Mutating a nanobody against a CENP-V/GFA domain-containing protein

The target was a CENP-V/GFA domain-containing protein from Pseudomonadota.

Target sequence: MTDQIATGSCQCGKIRYSLLAPSRELHHCHCSMCRKCHASMFGTYATIQREYFLLEEGKEHLTTHLTTSDVHRHFCSGCGAHIYIDVDWEPDLVWFTPGTIDTGHPQHPVETERHIWVGSKNPLYSITGDLPKHEEFD

Starting nanobody, numbered sequentially along the chain: QVQLQESGGGLVQAGGSLRLSCAASAATFEFYIMGWYRQAPGKERAAAAAATSDGRTFAADSVKGRFTISRDNAKNTVYLQMNSLKPEDTAVYYCAAKERGSIEWKYWGQGTQVTVSS

Co-folded model of the target and the binder:
């Protein structure tokens, strides 16, 4: 019996990862940096302790982009899929992209799901549903 | 820093078993994540199994149910029990270690060849 609860990959399959524990939270970020980095109306991330985010293969295919001096965004050099973010001031945490999950579930507490930075939302998109909406990260 | 030495590789018939061992020279072995990677001819190196510092385990889908990682922190040793071996398991198997606060596998053994004949 193994402890992986989810697996994920980039679009081209060169980068693969597993989650070995439940994630702490999941959010939909509407800040302009997340929108632009993902070429999307928002970016979705879940937070996990670094030890439990296992990069199975493809580390050499990761490229890093800084959106601020402290925020490192890691994506596949071949297909562009964004895999995770880490930040200098939270060295023990990883924010991964649940949209890249292939099997399983992050197992985050459902009450942590929310929209953040909604003041920066793209006006072409209307948030629907009952999730909390935050003006900043929390 | 950390030196890793694999043993237990060799030639085995399909359906057979092997047990790999990896002895680690580390002052604080219990704080490391240990893993077994493999590299088949023409393929990139990929994780076969891993064990976190607190004992959580991972196995790749291709080996789940057949390979079992275990670690003995008192002996600074990690094992890979490989059962029901198939020709596609033929690869060089590497022991790897990383600090629990790192994404990158920093320490690697020299590798041991496992060959599974049909």
């Amino acid at each position: 019996m193994t402890d992986q609860i989810a697996t994920g990959s980039c679009q081209c399959g060169k980068i693969r990862y597993s989650l070995l524990a439940p994630s702490r939270e999941l959010h939909h970020c509407h800040c302009s940096m997340c929108r632009k980095c993902h070429a999307s109306m928002f970016g979705t991330y879940a937070t996990i302790q670094r030890e439990y985010f296992l990069l199975e293969e493809g580390k050499e295919h990761l490229t890093t982009h800084l959106t601020t001096s402290d925020v490192h965004r890691h994506f596949c050099s071949g297909c562009g899929a964004h895999i995770y973010i880490d930040v200098d001031w939270e060295p023990d945490l990883v924010w991964f992209t649940p949209g890249t999950i292939d099997t399983g579930h992050p197992q985050h507490p459902v009450e942590t799901e929310r929209h953040i930075w909604v003041g920066s939302k793209n006006p072409l998109y209307s948030i629907t549903g009952d999730l909390p909406k935050h003006e900043e990260f929390d | 820093q950390v030196q890793l030495q694999e043993s237990g590789g060799g030639l085995v018939q399909a359906g057979g078993s092997l047990r790999l061992s990896c002895a680690a020279s580390a002052a604080t072995f219990e704080f490391y994540i240990m893993g077994w990677y493999r590299q088949a001819p023409g393929k990139e190196r990929a994780a076969a199994a891993a064990a976190t510092s607190d004992g959580r385990t991972f196995a790749a889908d291709s080996v789940k149910g057949r390979f079992t990682i275990s670690r003995d922190n008192a002996k600074n040793t990690v094992y890979l029990q490989m059962n029901s071996l198939k020709p596609e398991d033929t690869a060089v198997y590497y022991c790897a270690a990383k600090e629990r606060g790192s994404i990158e596998w920093k320490y690697w053994g020299q590798g041991t060849q496992v060959t599974v004949s049909s």

Every structure and binding outcome here came from a computer prediction, not a measurement.

The first design changed lysine 98 to arginine in the nanobody's CDR3 loop, and the predicted effect was positive. Lys98 had only grazed the target's Phe53 and Leu54, whereas Arg98 hydrogen-bonded to the target backbone at Arg50 and Phe53. Arginine's broad tip carries several hydrogen-bond donors, which probably let it bridge those backbone oxygens. The binder's Ile103 also gained contact with the target's Val94. This design became the parent, the sequence on which further mutations were made.

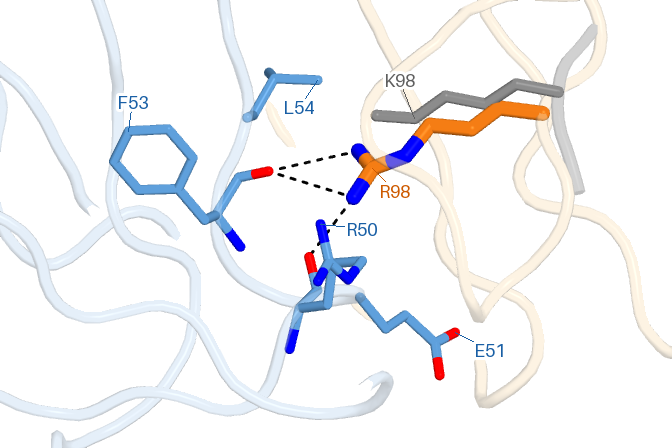
Lysine 98 to arginine, with the old side chain gray, the new one orange, and target residues Arg50, Glu51, Phe53 and Leu54 blue. In every panel, a dashed line is a polar contact in that particular model; the text follows the consensus of the predictions, so the two can differ.

At the same position, we next saw arginine 98 to valine, which gave a large predicted loss. The nanobody could no longer be placed reliably on the target. Valine's short side chain cannot donate hydrogen bonds, so losing arginine's links to the target backbone was a likely cause.

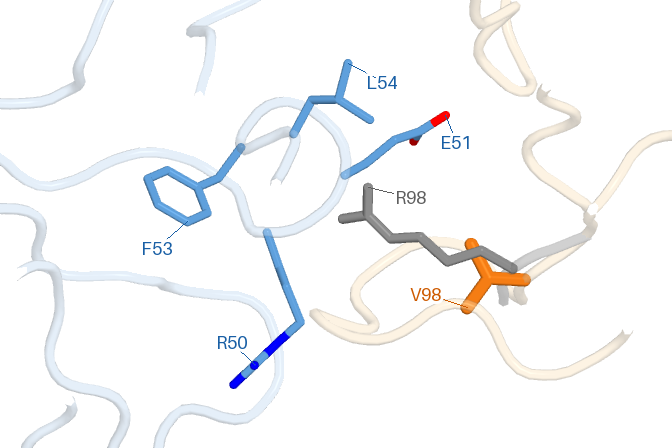
Arginine 98 to valine, overlaid on the parent's pose beside target residues Arg50, Glu51, Phe53 and Leu54.

The third design combined phenylalanine 58 to asparagine in CDR2 with arginine 98 to proline and serine 102 to asparagine in CDR3. The predicted effect was strongly negative, and no trustworthy complex emerged. In the parent, Phe58 lay against the target's Gln4, Ser18, Leu20, Leu54 and Glu56, while Ser102 merely brushed its Arg50. Removing the ring or Arg98's hydrogen bonds could each have mattered.

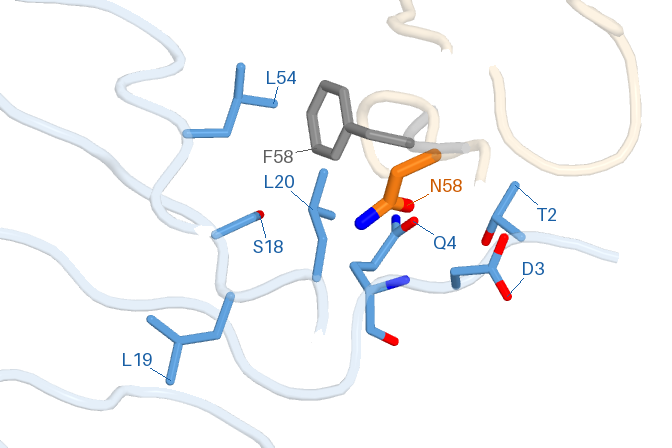
Phenylalanine 58 to asparagine, overlaid on the parent's pose near target residues including Gln4, Ser18, Leu20 and Leu54.

Then came arginine 56 to valine in CDR2, with arginine 100 to lysine and glutamate 104 to aspartate in CDR3. Together they produced a predicted gain. Arg56 had touched the target's Asp3, Ala21 and Tyr52 and hydrogen-bonded to its Leu20 backbone; Val56 rested against Leu20 and Tyr52. Lys100 kept the contact with the target's Glu51, and Asp104 kept the salt bridge to its Lys59. These contacts did not reveal which mutation helped. All three went into the new parent.

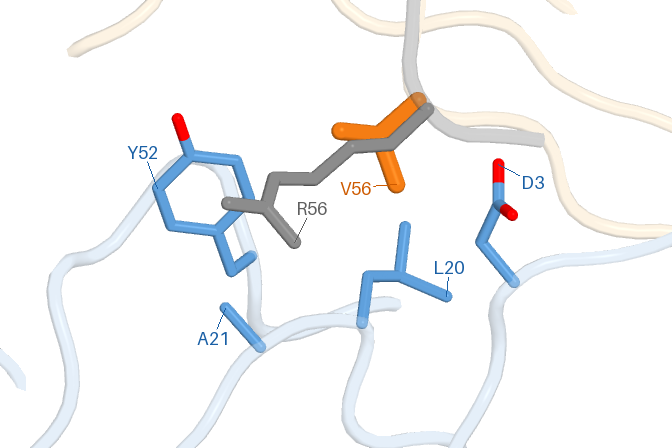
Arginine 56 to valine, with target residues Asp3, Leu20, Ala21 and Tyr52.

The fifth design changed phenylalanine 58 to alanine, arginine 98 to lysine and, also in CDR3, glycine 101 to threonine. A large predicted loss followed. Of the ring's target partners, Ala58 retained only Gln4, and Lys98 gave up the backbone hydrogen bonds for a glancing contact with the target's Leu54. The binder's Asp54 also stopped leaning on the target's Tyr52. Thr101 preserved glycine's backbone hydrogen bond to the target's Arg50, so suspicion fell on the other two mutations.

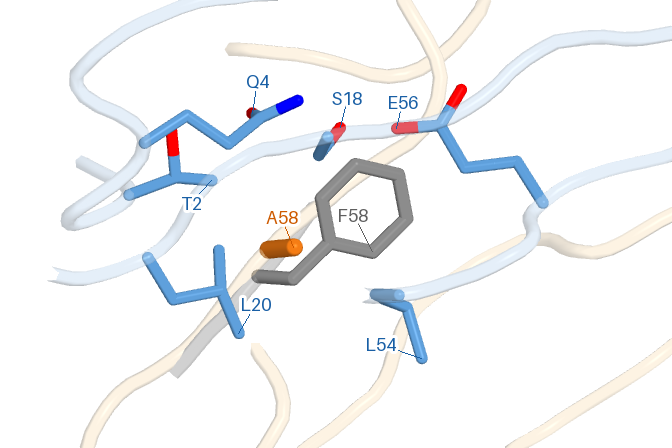
Phenylalanine 58 to alanine, with target residues Thr2, Gln4, Ser18, Leu20, Leu54 and Glu56.

Next, threonine 57 to serine in CDR2 was joined by glycine 101 to lysine and tryptophan 105 to leucine in CDR3. The predicted effect was strongly negative. In the parent, Thr57 hydrogen-bonded to the target's Asp3, Gly101 bonded to its Arg50, and Trp105 covered its Leu54. The mutant's position on the target was too uncertain to show which interaction had suffered.

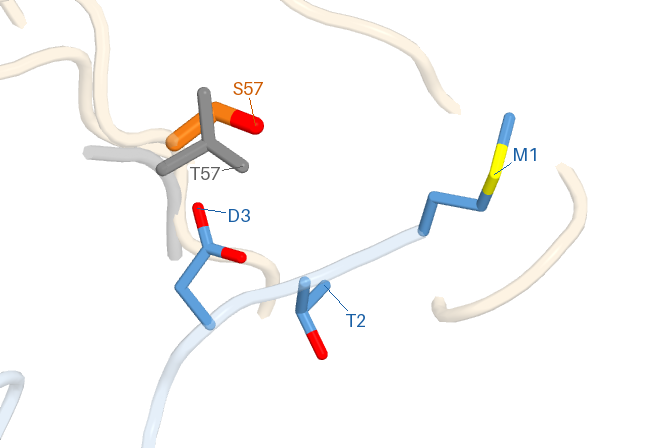
Threonine 57 to serine, overlaid on the parent's pose beside target residues Met1, Thr2 and Asp3.

The seventh design paired isoleucine 33 to valine in CDR1 with glycine 101 to threonine, and the predicted effect was neutral. Val33 still met the target's Glu51, and Thr101 still bonded to its Arg50 through the backbone, a contact that needs no particular side chain. New hydrogen bonds from the binder's Arg98 and Lys100 to the Glu51 backbone brought no evident benefit. The parent stayed as it was.

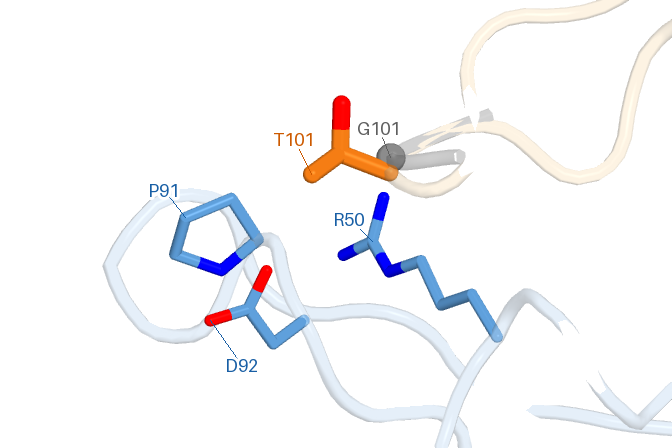
Glycine 101 to threonine, with target residues Arg50, Pro91 and Asp92.

Phenylalanine 58 to valine, lysine 100 to isoleucine and aspartate 104 to glutamate came next, and the predicted loss was large. No dependable arrangement of the two proteins was found. Glutamate had already formed the salt bridge to the target's Lys59 in earlier designs. The likelier causes were the missing ring or the removal of a positive charge beside the target's Glu51.

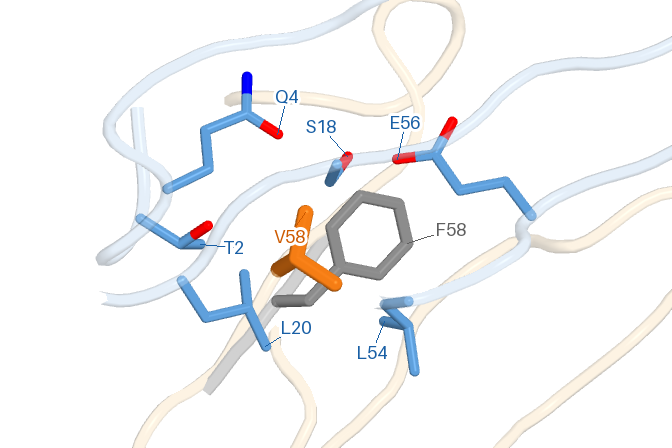
Phenylalanine 58 to valine, with target residues Thr2, Gln4, Ser18, Leu20, Leu54 and Glu56.

The ninth design made one mutation, valine 56 to arginine, and the prediction was essentially unchanged. Valine had rested on the target's Leu20 and Tyr52. Arginine kept Tyr52, reached Asp3 and hydrogen-bonded to the Leu20 backbone, while the binder's Thr57 lost a hydrogen bond to Asp3. Those changes may have cancelled out, and the parent kept Val56.

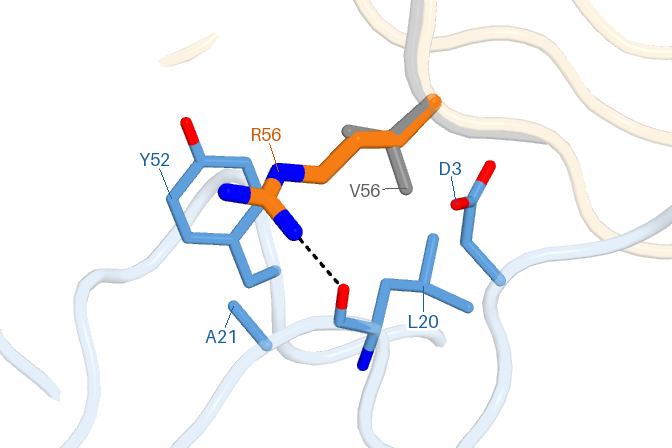
Valine 56 to arginine, with target residues Asp3, Leu20, Ala21 and Tyr52.

The tenth changed threonine 28 to aspartate in CDR1, phenylalanine 58 to valine, and isoleucine 103 to valine in CDR3. Its predicted effect was strongly negative. Position 28 had no lasting target contact either way. Val58 reached only the target's Gln4 and Leu20. Ile103 had nestled against the target's Arg50, Phe53, Leu55 and Tyr84, but Val103 just skimmed that patch. Two hydrophobic contacts had shrunk at once, and new hydrogen bonds from the binder's Asp61 and Lys64 to Gln4 apparently could not compensate.

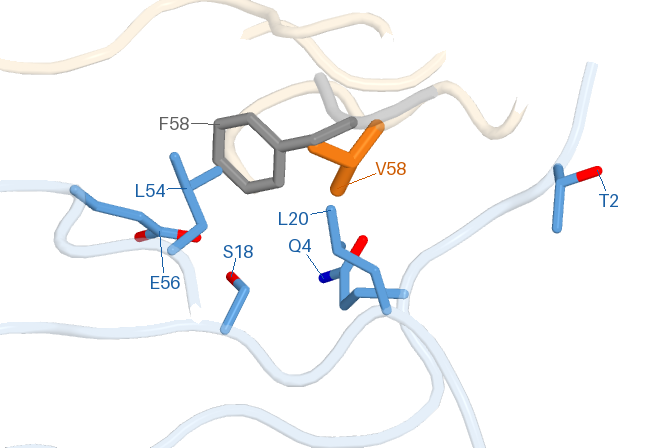
Phenylalanine 58 to valine, among target residues Thr2, Gln4, Ser18, Leu20, Leu54 and Glu56.

Valine 56 to arginine then appeared alongside tryptophan 105 to phenylalanine, giving a predicted gain. Arg56 met the target's Asp3, Ala21 and Tyr52 and bonded to its Leu20 backbone, and the binder's Thr57 again lost a hydrogen bond to Asp3. Because arginine alone had been neutral, the comparison pointed to Phe105, at least in arginine's company. Both tryptophan and phenylalanine lay on the target's Leu54, so the contacts left the gain unexplained; perhaps the smaller ring fitted more comfortably. This design became the parent.

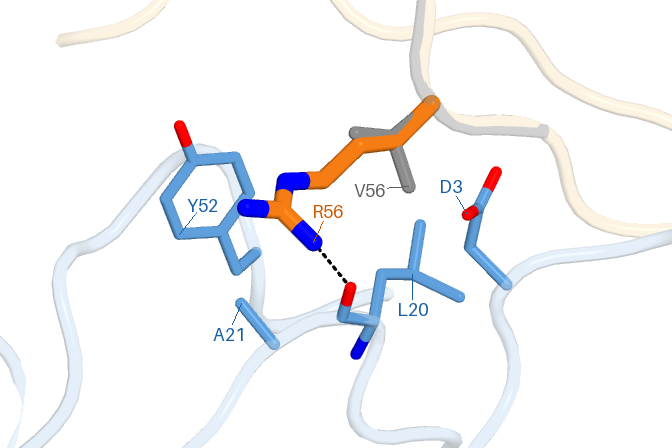
Valine 56 to arginine, beside target residues Asp3, Leu20, Ala21 and Tyr52.

The twelfth design carried alanine 50 to phenylalanine and threonine 52 to asparagine in CDR2, plus aspartate 104 to glutamate. The result was a large predicted loss, with no reliable model of the complex. The parent's little Ala50 sat directly against the target's Leu54, where a ring may have had no room. Replacing Thr52 could also have disturbed contacts with the target's Glu51 and Tyr52, whereas position 104 kept the charge that paired with its Lys59.

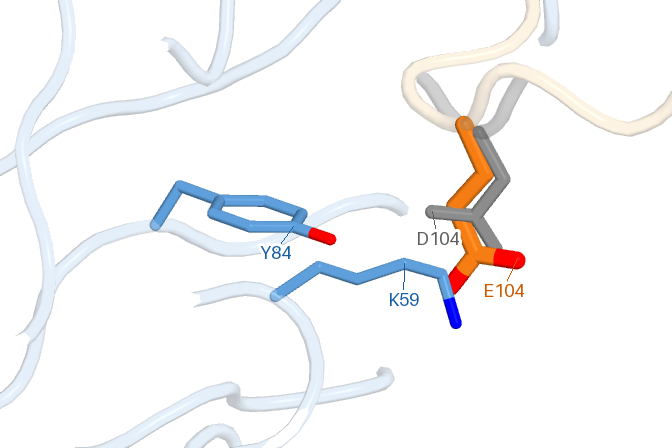
Aspartate 104 to glutamate, overlaid on the parent's pose beside target residues Lys59 and Tyr84.

Serine 102 to lysine was tried by itself and brought neither a predicted gain nor a loss. Like serine, lysine scarcely reached the target's Arg50, which suggested that this CDR3 side chain contributed little to the interface. The mutation was not carried forward.

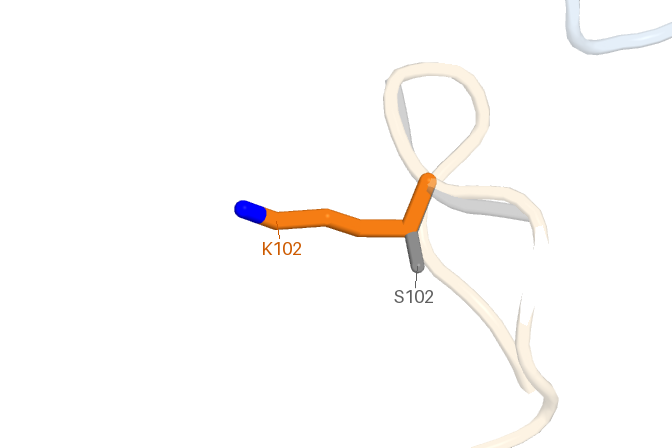
Serine 102 to lysine, with no target residue near enough to be drawn.

The next design changed phenylalanine 58 to aspartate and isoleucine 103 to glutamate. The predicted effect was strongly negative, and the nanobody's placement became uncertain. Phe58 had covered the target's Leu20 and Leu54, and Ile103 a patch including its Phe53, Leu55, Tyr84 and Val94. Burying a charge against such greasy surfaces is costly, and Asp58 may also have been repelled by the target's Glu56.

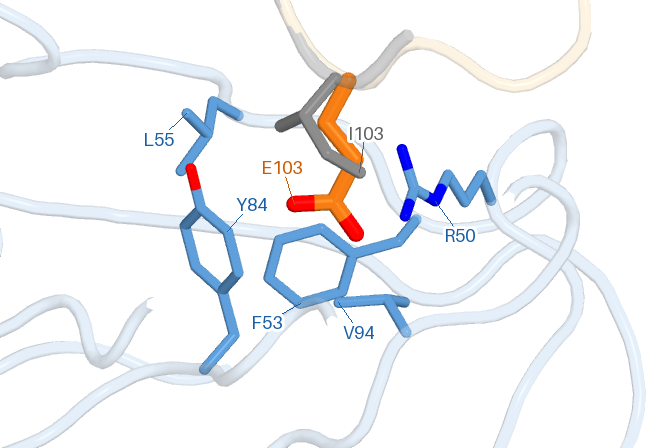
Isoleucine 103 to glutamate, overlaid on the parent's pose among target residues Arg50, Phe53, Leu55, Tyr84 and Val94.

Within CDR2, alanine 50 to phenylalanine, threonine 52 to histidine and threonine 57 to tyrosine were made together, for a large predicted loss. In the parent, Ala50 touched the target's Leu54, Thr52 met its Glu51 and Tyr52, and Thr57 hydrogen-bonded to its Met1 and Asp3. Three rings in place of compact side chains may have crowded this face, although the modelled complex was too doubtful to confirm that.

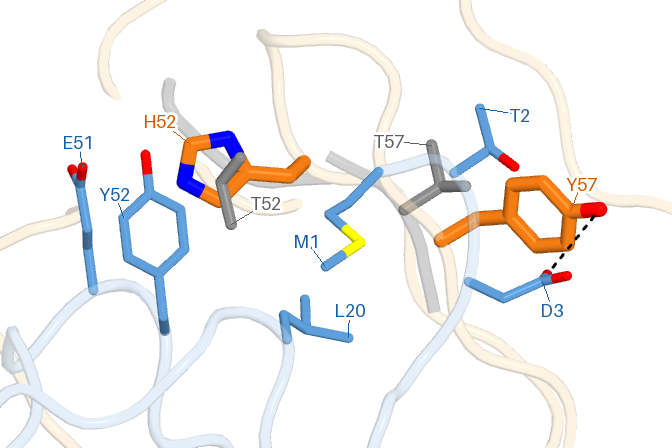
Threonine 57 to tyrosine and threonine 52 to histidine, with target residues Met1, Thr2, Asp3, Leu20, Glu51 and Tyr52.

Another CDR2 design changed arginine 56 to tyrosine, phenylalanine 58 to tyrosine and alanine 59 to valine. Here the predicted effect was strongly negative. Tyr56 lay against the target's Leu20, Ala21 and Tyr52 but lacked arginine's hydrogen bond. Tyr58 gained a hydrogen bond to the target's Glu56 while leaving Leu20, and Val59 bonded through its backbone to the target's Gln4, which alanine had only brushed. Meanwhile the binder's Thr52 and Ser53 lost their hold on the target's Glu51, hinting that the bulkier residues had shifted the loop.

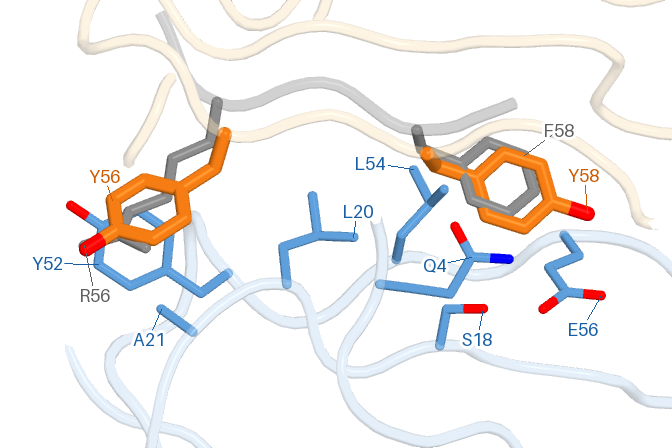
Phenylalanine 58 to tyrosine and arginine 56 to tyrosine, with target residues including Leu20, Ala21, Tyr52, Leu54 and Glu56.

Phenylalanine 58 to valine, made alone, produced a predicted loss. Valine kept the target's Gln4 and Leu20 but fell short of Ser18, Leu54 and Glu56. A new backbone hydrogen bond from the binder's Thr57 to the target's Thr2 did not make up the difference. With this position isolated, the ring's breadth seemed to matter as well as its hydrophobicity.

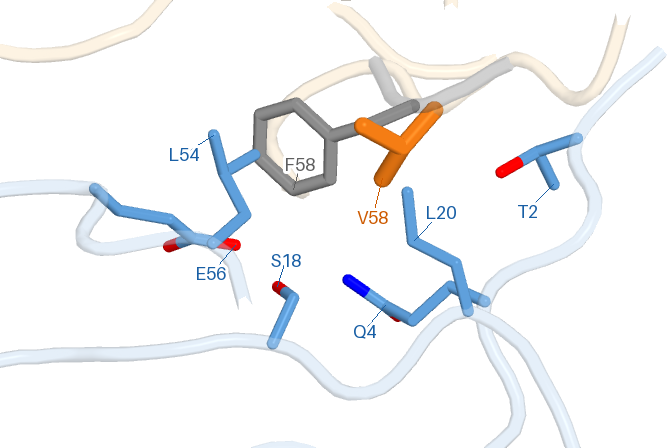
Phenylalanine 58 to valine, beside target residues Thr2, Gln4, Ser18, Leu20, Leu54 and Glu56.

The best design overall was the eleventh, with a large predicted gain over the start and a confidently modelled interface. It carried lysine 98 to arginine, arginine 100 to lysine, glutamate 104 to aspartate and tryptophan 105 to phenylalanine, position 56 having returned to arginine.

Its sequence: QVQLQESGGGLVQAGGSLRLSCAASAATFEFYIMGWYRQAPGKERAAAAAATSDGRTFAADSVKGRFTISRDNAKNTVYLQMNSLKPEDTAVYYCAAREKGSIDFKYWGQGTQVTVSS

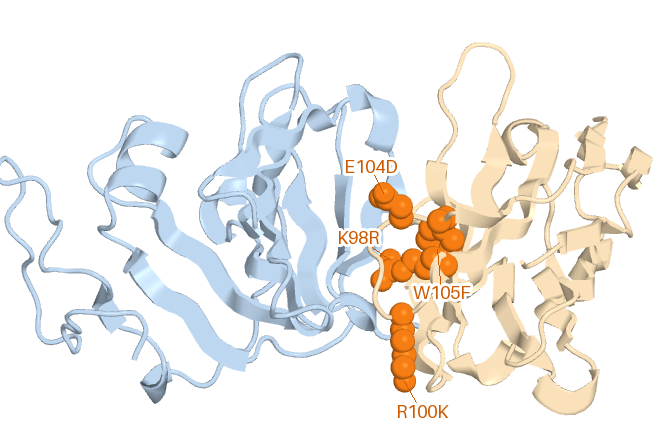
The whole final complex, with the target pale blue, the binder pale orange and the side chains that differ from the start as orange spheres.

So what did this target want from a binder? The predictions most clearly favored arginine at 98, donating hydrogen bonds to the target backbone at Arg50, Glu51 and Phe53, and phenylalanine at 58, spanning the target's Leu20 and Leu54. They also favored phenylalanine over tryptophan at 105, against that same Leu54. On the weaker evidence of combined mutations, they favored isoleucine at 103 for the target's patch around Phe53 and Tyr84, a positive side chain at 100 beside its Glu51, an acidic one at 104 opposite its Lys59, and compact residues at 50, 52 and 57.

The predictions left room for arginine or valine at 56, and for the substitutions seen in neutral designs at 33, 101 and 102. They disfavored shrinking the side chains at 58 or 98, and they went against designs that put acids on the hydrophobic patches or loaded CDR2 with extra rings.